# Editing a nanobody against a phosphocholine cytidylyltransferase family protein

## The target surface and the starting design

The surface covered here belongs to a phosphocholine cytidylyltransferase family protein from Alphaproteobacteria. Its centre is nonpolar: Pro17 and Leu18 lie in a helix, with Leu16, Ala20 and Val22 in the loops beside it. Charged and polar groups surround this patch, including Glu21, Asp28, Arg32 and Ser33 in loops and Arg67 on a neighbouring helix.

Target sequence: MVKVIILGAGQGKRLLPLTAEVPKALLDIGGRSLIGRQIDAFVACGVSEFAVVTGYAASRMEEALARIAHDKRIKIKTIFNPFFSVADNLASCWMARQEMKGEFIQVNGDNLFKADLVKILLAAPPAPVTVAINHKPAYDADDMKVMMDGDRLTEIGKTLPAETVNAEAIGFYIFRGDGAKAYVETLDGAMREPSGLKQWFPAAVGMLAKRIPIATVALDGVQWCEVDFPVDLQQARQLVSGW

The binder is a nanobody, numbered sequentially along the chain shown. In the modelled complex, its Phe33 (CDR1), Phe37 and Phe47 (framework) and Trp114 (CDR3) pack on target Pro17. CDR2 lies over Ala20 and Glu21, and the long CDR3 covers most of the rest.

Starting design: QVQLVESGGGLVQAGGSLRLSCAVSGRTFSLNFLGWFRQAPGKEREFVAGIILSNGTTYVADSAKGRFTISRDNAKNSVYLQMDSLKPEDTALYYCAALQYIPLSYDEAIKFYWYWGQGTQVTVSS

This is the structural model for those sequences.
Amino acid sequence: MVKVIILGAGQGKRLLPLTAEVPKALLDIGGRSLIGRQIDAFVACGVSEFAVVTGYAASRMEEALARIAHDKRIKIKTIFNPFFSVADNLASCWMARQEMKGEFIQVNGDNLFKADLVKILLAAPPAPVTVAINHKPAYDADDMKVMMDGDRLTEIGKTLPAETVNAEAIGFYIFRGDGAKAYVETLDGAMREPSGLKQWFPAAVGMLAKRIPIATVALDGVQWCEVDFPVDLQQARQLVSGW
Amino acid sequence: QVQLVESGGGLVQAGGSLRLSCAVSGRTFSLNFLGWFRQAPGKEREFVAGIILSNGTTYVADSAKGRFTISRDNAKNSVYLQMDSLKPEDTALYYCAALQYIPLSYDEAIKFYWYWGQGTQVTVSS
């Protein structure tokens, strides 16, 4: 079965003061933590192996994850990123590189979703790399924009010219076999450059797109959200009350 | 069980200054955070500035950085918001807030219990 790697190192500074001493991943959303809900969704689809990159408030995260692993009878490995306060998330992915073998799904730690989204990911046609996407009428400055040629992702970034944008990338990335190997090589190469600590991992996906075909899977119409701001917490609680 | 009383609001011209005070009383030993929120008519309540009680670390929202300063007086159980270079956009009802965090038992999710003051009006005229 596929392994899931969750990027959970960040503080969530835009959720201050709630994250002043508590990581975003442990904030309560309708009686469950954000990270707990992410894990529940994958477990409901048969996933039993997880790696979680920690950083901010790592001891709290490690304690919570140990409790979840015991209660769900699953395997959760924690990977501490000591650079969490000075590096962007490319470094978090690089810290997890030993777990990036065979088939895995890399997941952003701020996404809220349920099992129906996970079923779409697990049912995606086999490809070395598959990026989850969403289509909108217009894209804003915060969106991780994507250029596509047919079904193939060709460029990814926040600053792509608006007239060239076909979709936005959603924080779910599937890697298999040679795609996983190429991603690790790309992460390692990027971290060896002076700028490596200040890159976000989609830059590595963009470099990878120049080497191998990258497939996409659409999440249009599926309920999910990102938790970045206090209003997102309110909306997340409303969303899960219907689940 | 915890009471928060704000003072220091009022009318001020753009470019002026105000100092808000919040007196905190009751069972304060369980509090994690003290700070200020504001709510303008028709808008959501938003965080302005605050202090972590365990270590004194301060946070100031981007909209207020360089203009507002938060401080506390442990002897008086009070927190202060010094507001300088005030703009008409700062017009709002300002609330003192305290935060207690409570771990839930089964997955260590953190629930927050809030204490709020009644608010003090700040009006910045152009």
């Amino acid at each position: 079965m596929v392994k899931v790697i969750i990027l959970g190192a960040g503080q969530g500074k835009r959720l201050l003061p709630l994250t002043a001493e508590v990581p975003k991943a442990l904030l309560d959303i309708g009686g469950r933590s954000l990270i707990g809900r992410q894990i529940d969704a994958f477990v409901a689809c048969g996933v039993s192996e997880f790696a979680v990159v920690t950083g901010y408030a790592a001891s709290r995260m490690e304690e919570a994850l140990a409790r979840i692993a015991h209660d769900k009878r699953i395997k959760i490995k924690t990977i501490f990123n000591p650079f969490f306060s000075v590096a962007d998330n490319l470094a978090s992915c690089w810290m997890a590189r030993q777990e990036m073998k065979g088939e895995f799904i890399q997941v952003n730690g701020d996404n809220l979703f349920k099992a129906d989204l996970v079923k779409i990911l697990l049912a995606a046609p086999p490809a070395p790399v598959t990026v989850a996407i969403n289509h909108k009428p217009a894209y804003d400055a915060d969106d991780m924009k994507v250029m596509m040629d047919g079904d193939r992702l060709t460029e990814i970034g926040k600053t792509l010219p608006a007239e060239t944008v076909n979709a936005e990338a959603i924080g779910f990335y599937i890697f298999r076999g040679d795609g996983a190997k190429a991603y690790v090589e790309t992460l390692d190469g990027a971290m060896r450059e002076p700028s490596g600590l200040k890159q976000w991992f989609p830059a590595a996906v963009g470099m990878l797109a120049k080497r191998i075909p990258i497939a996409t899977v659409a999440l249009d119409g599926v309920q999910w959200c990102e938790v970045d701001f206090p209003v997102d917490l309110q909306q997340a609680r409303q969303l899960v009350s219907g689940w | 069980q915890v009471q928060l009383v704000e003072s220091g609001g009022g009318l001020v011209q753009a470019g002026g200054s105000l100092r808000l005070s919040c007196a905190v009383s009751g069972r304060t030993f369980s509090l994690n955070f003290l700070g200020w929120f504001r709510q303008a008519p028709g808008k959501e309540r938003e965080f302005v500035a605050g202090i972590i009680l365990s270590n004194g670390t301060t946070y100031v929202a981007d909209s207020a950085k360089g203009r507002f300063t938060i401080s506390r007086d442990n002897a008086k159980n009070s927190v202060y918001l010094q507001m300088d270079s005030l703009k008409p956009e700062d017009t709002a009802l300002y609330y003192c807030a305290a935060l207690q965090y409570i771990p839930l038992s089964y997955d260590e999710a953190i629930k927050f219990y809030w204490y709020w003051g009644q608010g003090t009006q700040v009006t910045v005229s152009s």

Nothing here is measured in a laboratory: structures are computed, and each effect is judged by how favourably a structure prediction model rates the interface. Each candidate is compared with the reference, the best design so far, which at first is the starting design.

## Y101R, L104F and A109I

This candidate carries three CDR3 edits, Y101R, L104F and A109I, and ranks far worse, so the starting design remains the reference. There, Tyr101 packs on target Glu21 and Val22, Leu104 on Gly31, and Ala109 on Asp28 and Ser33. The model does not place the edited loop with confidence, so its new contacts cannot be read. All three side chains change considerably in size or charge, which may disturb a closely fitted loop, but the edits cannot be separated.

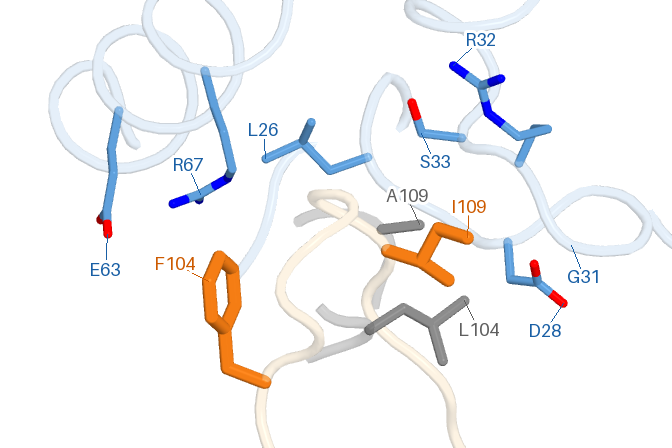
Close-up of A109I and L104F, with the old side chains gray, the new ones orange and the target's residues blue, among them Asp28, Gly31 and Ser33. These views use one predicted model apiece and draw its polar contacts as dashes; the text follows the consensus of the predictions, so the two can differ.

## P103I, S105E and I110V

With P103I, S105E and I110V, all in CDR3, the candidate ranks better and becomes the reference. Pro103 has no steady contact with the target, and Ile103 only grazes Arg60. Residue 105 hydrogen-bonds to target Arg67 through its own backbone, both as serine and as glutamate. Val110 keeps the packing of Ile110 on Val22 and its backbone hydrogen bonds with Leu26 and Asp28. Asp107, unedited, now also packs on Arg32. These contacts change too little to explain the gain, which belongs to the three edits jointly.

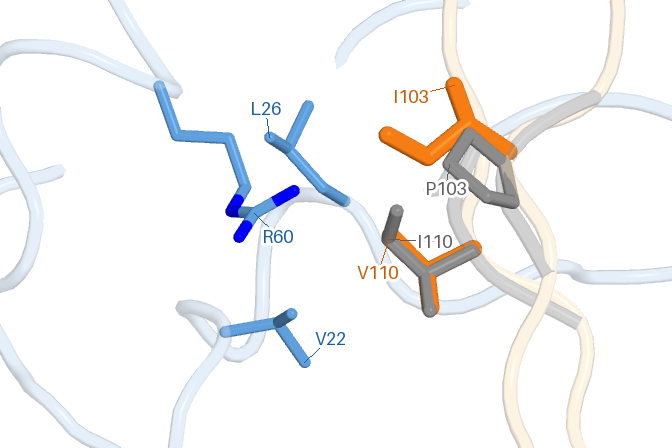
Close-up of I110V and P103I, with target residues Val22, Leu26 and Arg60.

## Y101L

The single edit Y101L, in CDR3, comes out ahead in the prediction and is carried forward. In the reference, Tyr101 packs on target Glu21 and Val22 and hydrogen-bonds to Arg60. Leu101 keeps only the packing on Val22. The neighbouring contacts rearrange: Asp107 loses its packing on Arg32 and its hydrogen bonds to Ser33, while Glu108 gains a hydrogen bond to Ser33 and packing on Ile68, and Val110 gains packing on Leu26. A plausible reason for the gain is that a compact, nonpolar leucine suits Val22.

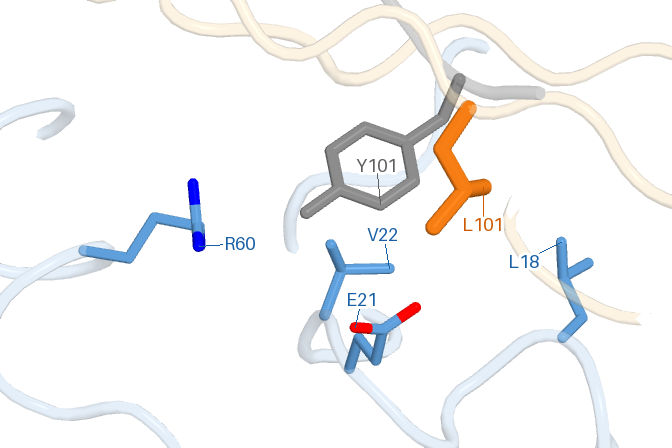
Close-up of Y101L, with target residues Leu18, Glu21, Val22 and Arg60.

## L99V

Another single CDR3 edit, L99V, brings a large predicted loss and is not kept. Leu99 packs on target Leu18, whereas Val99 has no steady contact with the target. Other parts of the loop shift too: Leu101 exchanges Val22 for Glu21, and Glu108 loses both Ser33 and Ile68, although Leu104 and Tyr106 gain packing on Gly31 and Arg32. Both residues are nonpolar, so the likely problem is size: valine is shorter and probably fails to fill the space over Leu18.

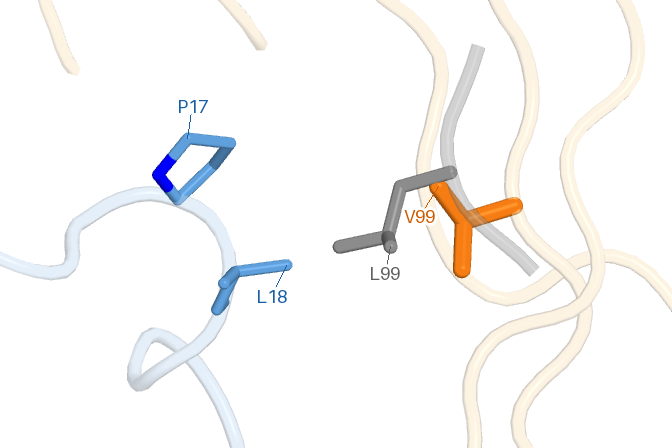
Close-up of L99V, with target residues Pro17 and Leu18.

## F33V, S54R, E108G and F112E

Four edits arrive together: F33V in CDR1, S54R in CDR2, and E108G and F112E in CDR3. Predicted affinity is higher, and this candidate becomes the reference.

Phe33 packs on target Pro17, while Val33 touches Pro17 and Ala20 only lightly. At position 54, a serine hydrogen bond to Glu21 gives way to an arginine salt bridge with the same residue. Gly108 gives up Glu108's hydrogen bond to Ser33 and its packing on Ala64 and Ile68. Phe112 packs on Leu18, Leu27, Leu233 and Arg237; Glu112 keeps Leu18 and forms a salt bridge with Arg237. Elsewhere, Asn32 gains a hydrogen bond to Glu21, Tyr59 one to Gln11, and Phe47 packing on Leu16, while Val110 loses Leu26.

The two new pairs of opposite charges may outweigh the lost nonpolar packing, though the gain cannot be assigned to any one edit.

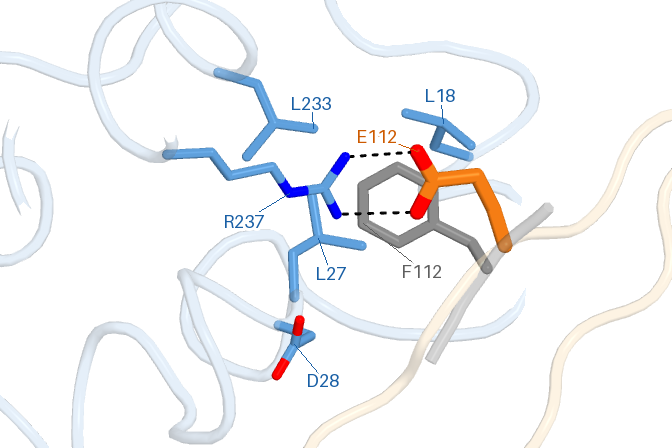
Close-up of F112E, with target residues Leu18, Leu27, Asp28, Leu233 and Arg237.

## V33A, R54G, Y59N and D107Y

V33A in CDR1, R54G and Y59N in CDR2, and D107Y in CDR3 make a candidate that ranks far worse; the reference stands. Ala33 loses even the light touch of Val33, and Gly54 has no side chain with which to pair with target Glu21. Asn59 still packs on Leu16 but loses Ala20 and the hydrogen bond to Gln11. Asp107 hydrogen-bonds to both the side chain and the backbone of Ser33 and packs on Ile68. Tyr107 instead packs on Arg67, Ile68, Asp71 and Lys72, without those hydrogen bonds. Losing polar and charged partners at several positions at once probably contributes, but the shares are unknown.

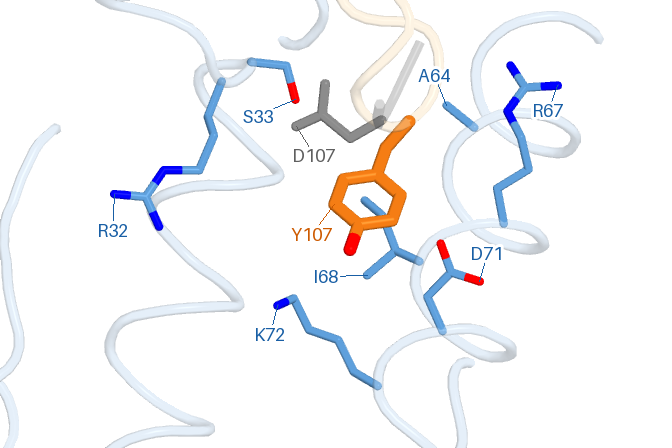
Close-up of D107Y, with target residues including Ser33, Arg67, Ile68, Asp71 and Lys72.

## N32S, R54P and E105H

Combining N32S (CDR1), R54P (CDR2) and E105H (CDR3) gives a predicted loss, a plain rather than a large one, and none of the edits is adopted. Asn32 hydrogen-bonds to target Glu21, which Ser32 merely brushes. Pro54 has no steady contact in place of Arg54's salt bridge with Glu21. His105 retains the backbone hydrogen bond to Arg67. The visible damage is therefore around Glu21, an acidic residue left with fewer polar partners; this may explain the loss, though an effect of E105H cannot be excluded.

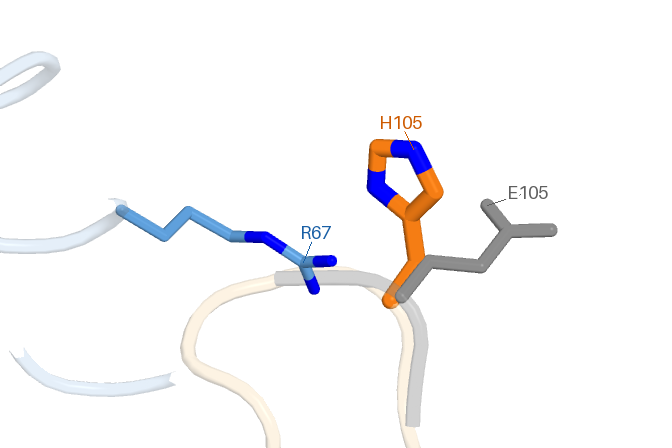
Close-up of E105H, with target residue Arg67.

## Y59N, L99N, Y106F and K111S

This candidate joins Y59N in CDR2 to L99N, Y106F and K111S in CDR3, and it falls far behind the reference, which is retained. In the reference, Tyr59 hydrogen-bonds to target Gln11 and packs on Leu16 and Ala20. Leu99 packs on Pro17 and Leu18, Tyr106 makes only slight contact with Arg67 and Asp71, and Lys111 packs on Asp28 while sitting near the like-charged Arg237. The variant's own placement is uncertain. Polar asparagine is a poor match for the nonpolar surface under Leu99, a likely but unisolated contributor.

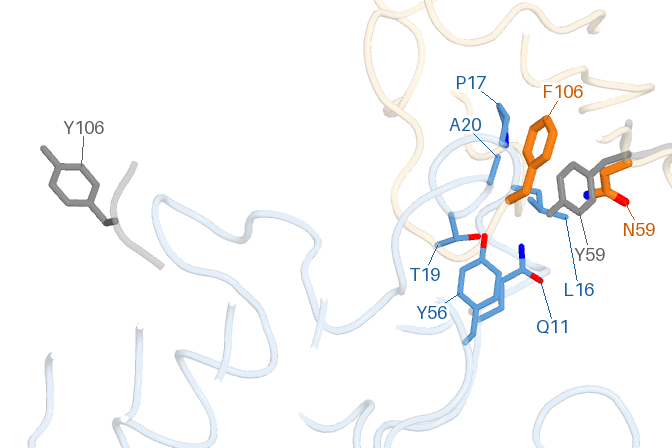
Close-up of Y59N and Y106F, the variant laid onto the reference's pose, with target residues including Gln11, Leu16 and Ala20.

## Y59M, E105Q and D107Y

Here Y59M (CDR2) is tested with E105Q and D107Y (CDR3). Predicted affinity is much lower, and the reference does not change. The model settles on no reliable arrangement, so only the old contacts can guide the reading: Tyr59 on target Gln11, Leu16 and Ala20, the backbone of Glu105 on Arg67, and Asp107 on Ser33 and Ile68. Methionine cannot replace tyrosine's hydrogen bond to Gln11, which may matter, but the three edits remain entangled.

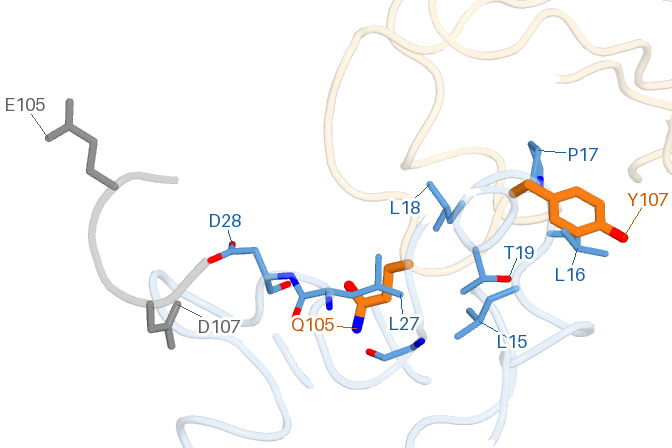
Close-up of D107Y and E105Q, the variant laid onto the reference's pose, with target residues including Leu16, Pro17, Leu18 and Asp28.

## L101P, L104Y, E105D and D107E

All four edits, L101P, L104Y, E105D and D107E, lie in CDR3, and the candidate ranks worse, though not drastically so. The reference is kept. Pro101 loses Leu101's packing on target Val22. Tyr104 still packs on Asp28, Asp105 keeps the backbone hydrogen bond to Arg67, and Glu107 reproduces Asp107's hydrogen bonds to Ser33 and its packing on Ile68. Leu99 also loses Pro17, and Lys111 is no longer close to Arg237. Reduced nonpolar packing, at Val22 and Pro17, is the clearest candidate explanation.

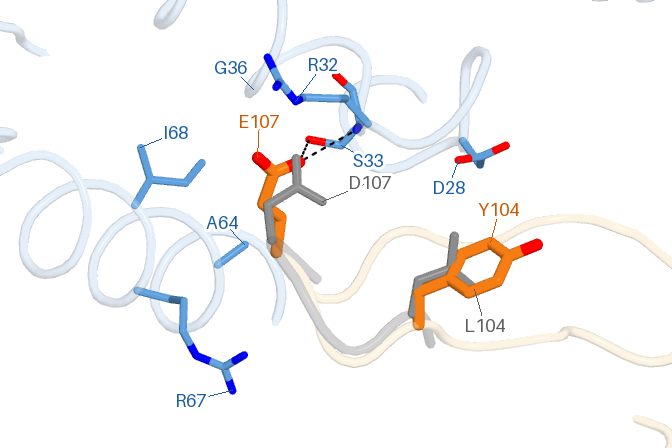
Close-up of D107E and L104Y, with target residues including Asp28, Arg32, Ser33 and Ile68.

## I52M, L104N and E112R

I52M in CDR2 accompanies L104N and E112R in CDR3, with a large predicted loss; the reference holds. Ile52 packs on target Ala20 and Glu21, Leu104 on Asp28, and Glu112 on Leu18 while forming its salt bridge with Arg237. No dependable placement is available for the variant. E112R would exchange attraction to Arg237 for repulsion between like charges, a probable handicap, although the other two edits could also contribute.

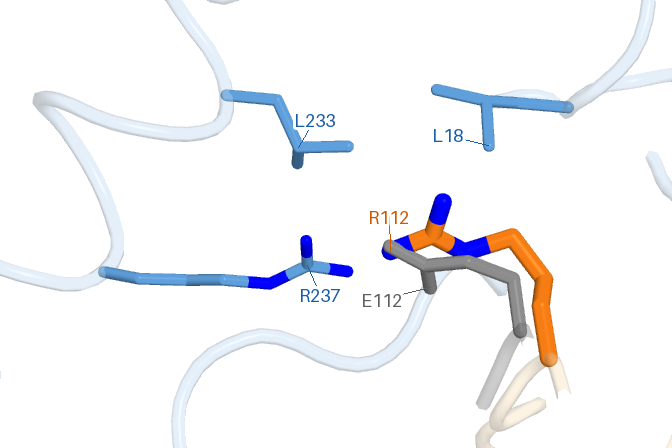
Close-up of E112R, with target residues Leu18, Leu233 and Arg237.

## Y59W, D107F and E112L

Three larger or more nonpolar side chains enter through Y59W (CDR2), D107F and E112L (CDR3). The candidate ranks far worse and is set aside. Its pose is not trustworthy, but the reference shows what is at stake: Tyr59's contacts with target Gln11, Leu16 and Ala20, Asp107's hydrogen bonds to Ser33, and Glu112's salt bridge with Arg237. Phenylalanine and leucine cannot supply those polar interactions, which plausibly adds to the loss.

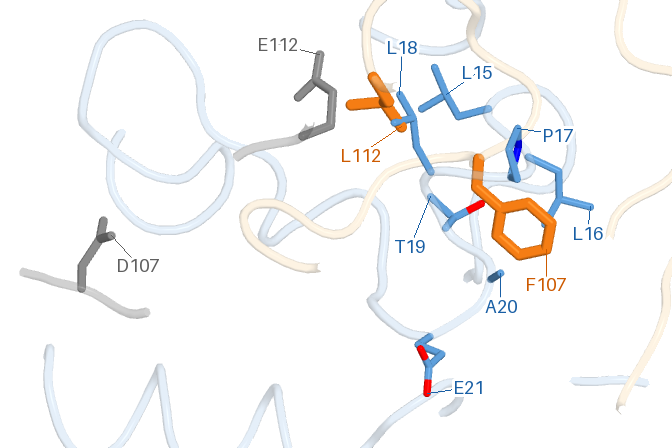
Close-up of D107F and E112L, the variant laid onto the reference's pose, with target residues including Leu16, Pro17, Leu18 and Glu21.

## K111S

Tested alone, the CDR3 edit K111S leaves the prediction about level, and the reference keeps its lysine. Lys111 packs on target Asp28 but also lies near Arg237, which carries the same charge. Ser111 only skims Asp28. The small attraction lost and the small repulsion removed may roughly cancel.

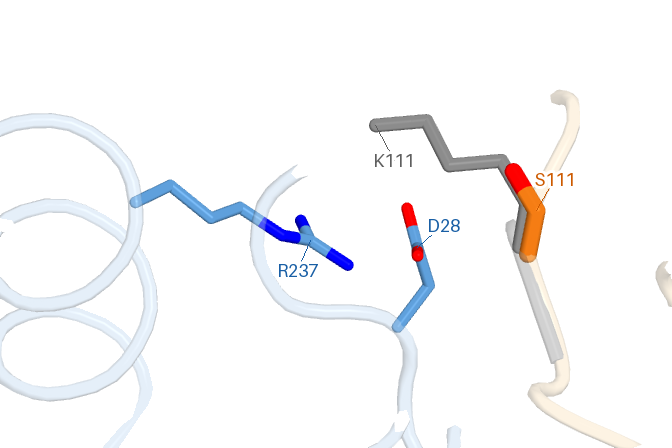
Close-up of K111S, with target residues Asp28 and Arg237.

## L104E, D107E, G108D and E112Q

L104E, D107E, G108D and E112Q, all in CDR3, put this candidate far behind in the prediction, so the reference is unchanged. Glu104 loses the packing on target Asp28. Glu107 retains only a backbone hydrogen bond, to Arg67, while Asp108 takes over the hydrogen bonds to Ser33 and the packing on Ile68 and adds a salt bridge with Arg32. Gln112 still packs on Leu18 but, being uncharged, has no salt bridge with Arg237. Val110 also loses its backbone hydrogen bond with Asp28. The new contacts at 108 evidently do not compensate in the prediction, perhaps because the loop has shifted.

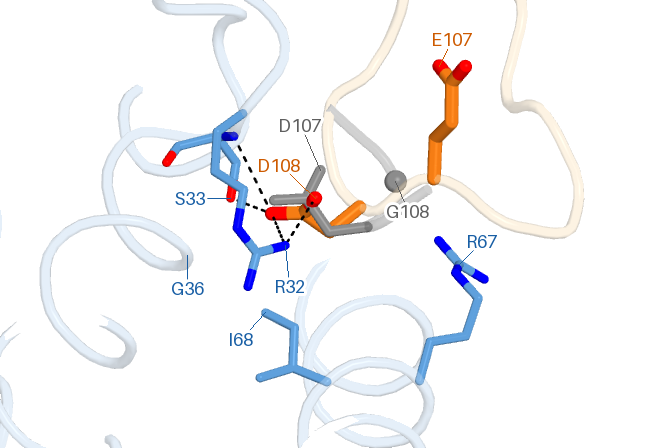
Close-up of G108D and D107E, with target residues Arg32, Ser33, Gly36, Arg67 and Ile68.

## N32M, D107L and G108R

N32M in CDR1 is combined with D107L and G108R in CDR3, and the result ranks far worse; nothing is carried forward. Asn32 hydrogen-bonds to target Glu21, Asp107 to Ser33, and Gly108 lies lightly against Leu26 and Arg67. The variant cannot be positioned with confidence. Methionine and leucine lack the polar groups needed to replace the first two contacts, and this probably hurts, but a bulky, charged Arg108 may matter as well.

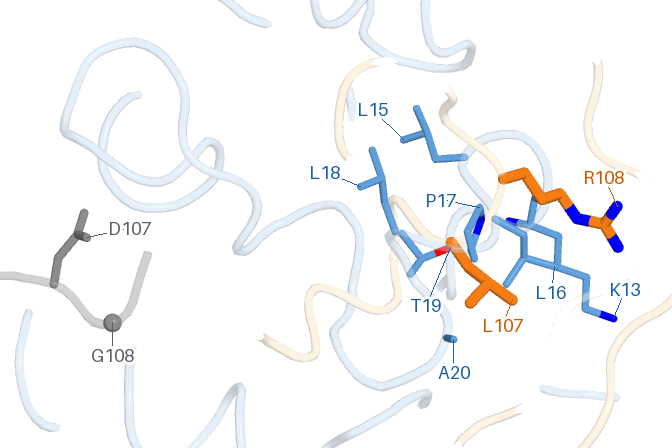
Close-up of D107L and G108R, the variant laid onto the reference's pose, with target residues including Leu16, Pro17, Leu18 and Ala20.

## T57R

The lone CDR2 edit T57R produces no clear change in rank, and the reference keeps Thr57. Neither threonine nor arginine makes steady contact with the target here. The position appears to lie outside the working interface, which fits the neutral result.

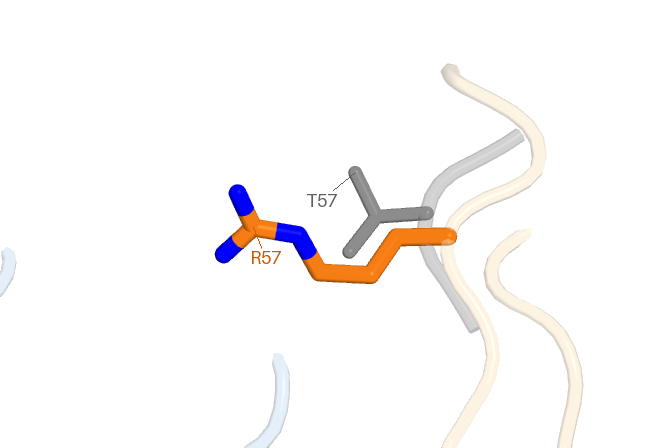
Close-up of T57R, where no target residue is close enough to be drawn.

## D107G, G108S and E112K

D107G, G108S and E112K, again in CDR3, yield a candidate that ranks far worse than the reference. Its placement is unclear. Gly107 has no side chain to hydrogen-bond to target Ser33 or pack on Ile68, and Lys112 would bring a positive charge towards Arg237 in place of Glu112's negative one. Either change could weaken the predicted interface; G108S is harder to judge, since Gly108 itself makes only light contact.

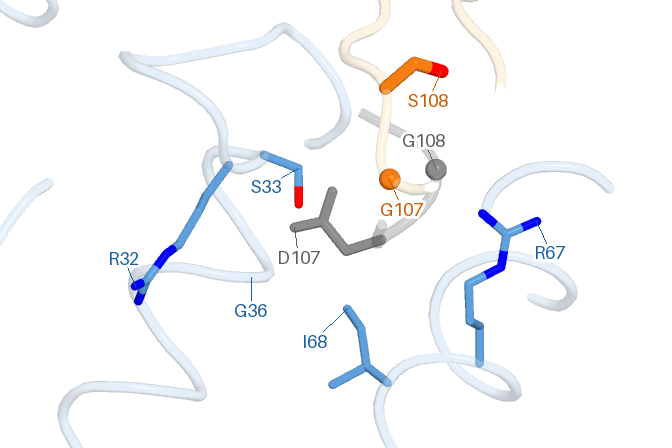
Close-up of D107G and G108S, with the variant laid onto the reference's pose and target residues Arg32, Ser33, Gly36, Arg67 and Ile68.

## The best design

The overall best is the candidate that introduced F33V, S54R, E108G and F112E, on top of P103I, S105E, I110V and Y101L. It ranks far better than the starting design, and its modelled interface is confident.

Final design: QVQLVESGGGLVQAGGSLRLSCAVSGRTFSLNVLGWFRQAPGKEREFVAGIILRNGTTYVADSAKGRFTISRDNAKNSVYLQMDSLKPEDTALYYCAALQLIILEYDGAVKEYWYWGQGTQVTVSS

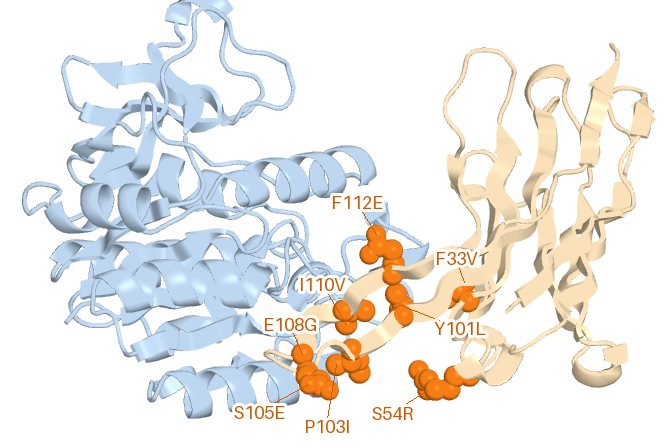
The whole final complex, with the target pale blue, the binder pale orange and the side chains that differ from the start shown as orange spheres.

## What this target wants from a binder

The predictions favor a nonpolar core with polar and charged contacts around it. The firmest lessons come from single edits. Position 99 needs a leucine-sized nonpolar side chain over target Pro17 and Leu18, since valine alone costs much. Position 101 does better with leucine than with tyrosine against Val22. Positions 57 and 111 tolerate the changes tried.

Other lessons are less certain because edits came together. Near target Glu21, Asn32 and Arg54 offer a hydrogen bond and a positive charge, and candidates that replace them rank lower. Tyr59 combines packing with a hydrogen bond to Gln11; asparagine, methionine and tryptophan there all appear in losing combinations. Asp107 suits Ser33 with a short, polar side chain. Glutamate can copy its contacts but did so only in a candidate that still ranked worse, while tyrosine, phenylalanine, leucine and glycine all accompany large losses.

At position 112, a negative charge facing Arg237 is favored, and positive replacements are best avoided. Position 110 works as valine, with its backbone bonded to the target. Finally, contacts alone are an incomplete guide: some gains here come with few visible changes, and Asp108's new contacts do not rescue its candidate.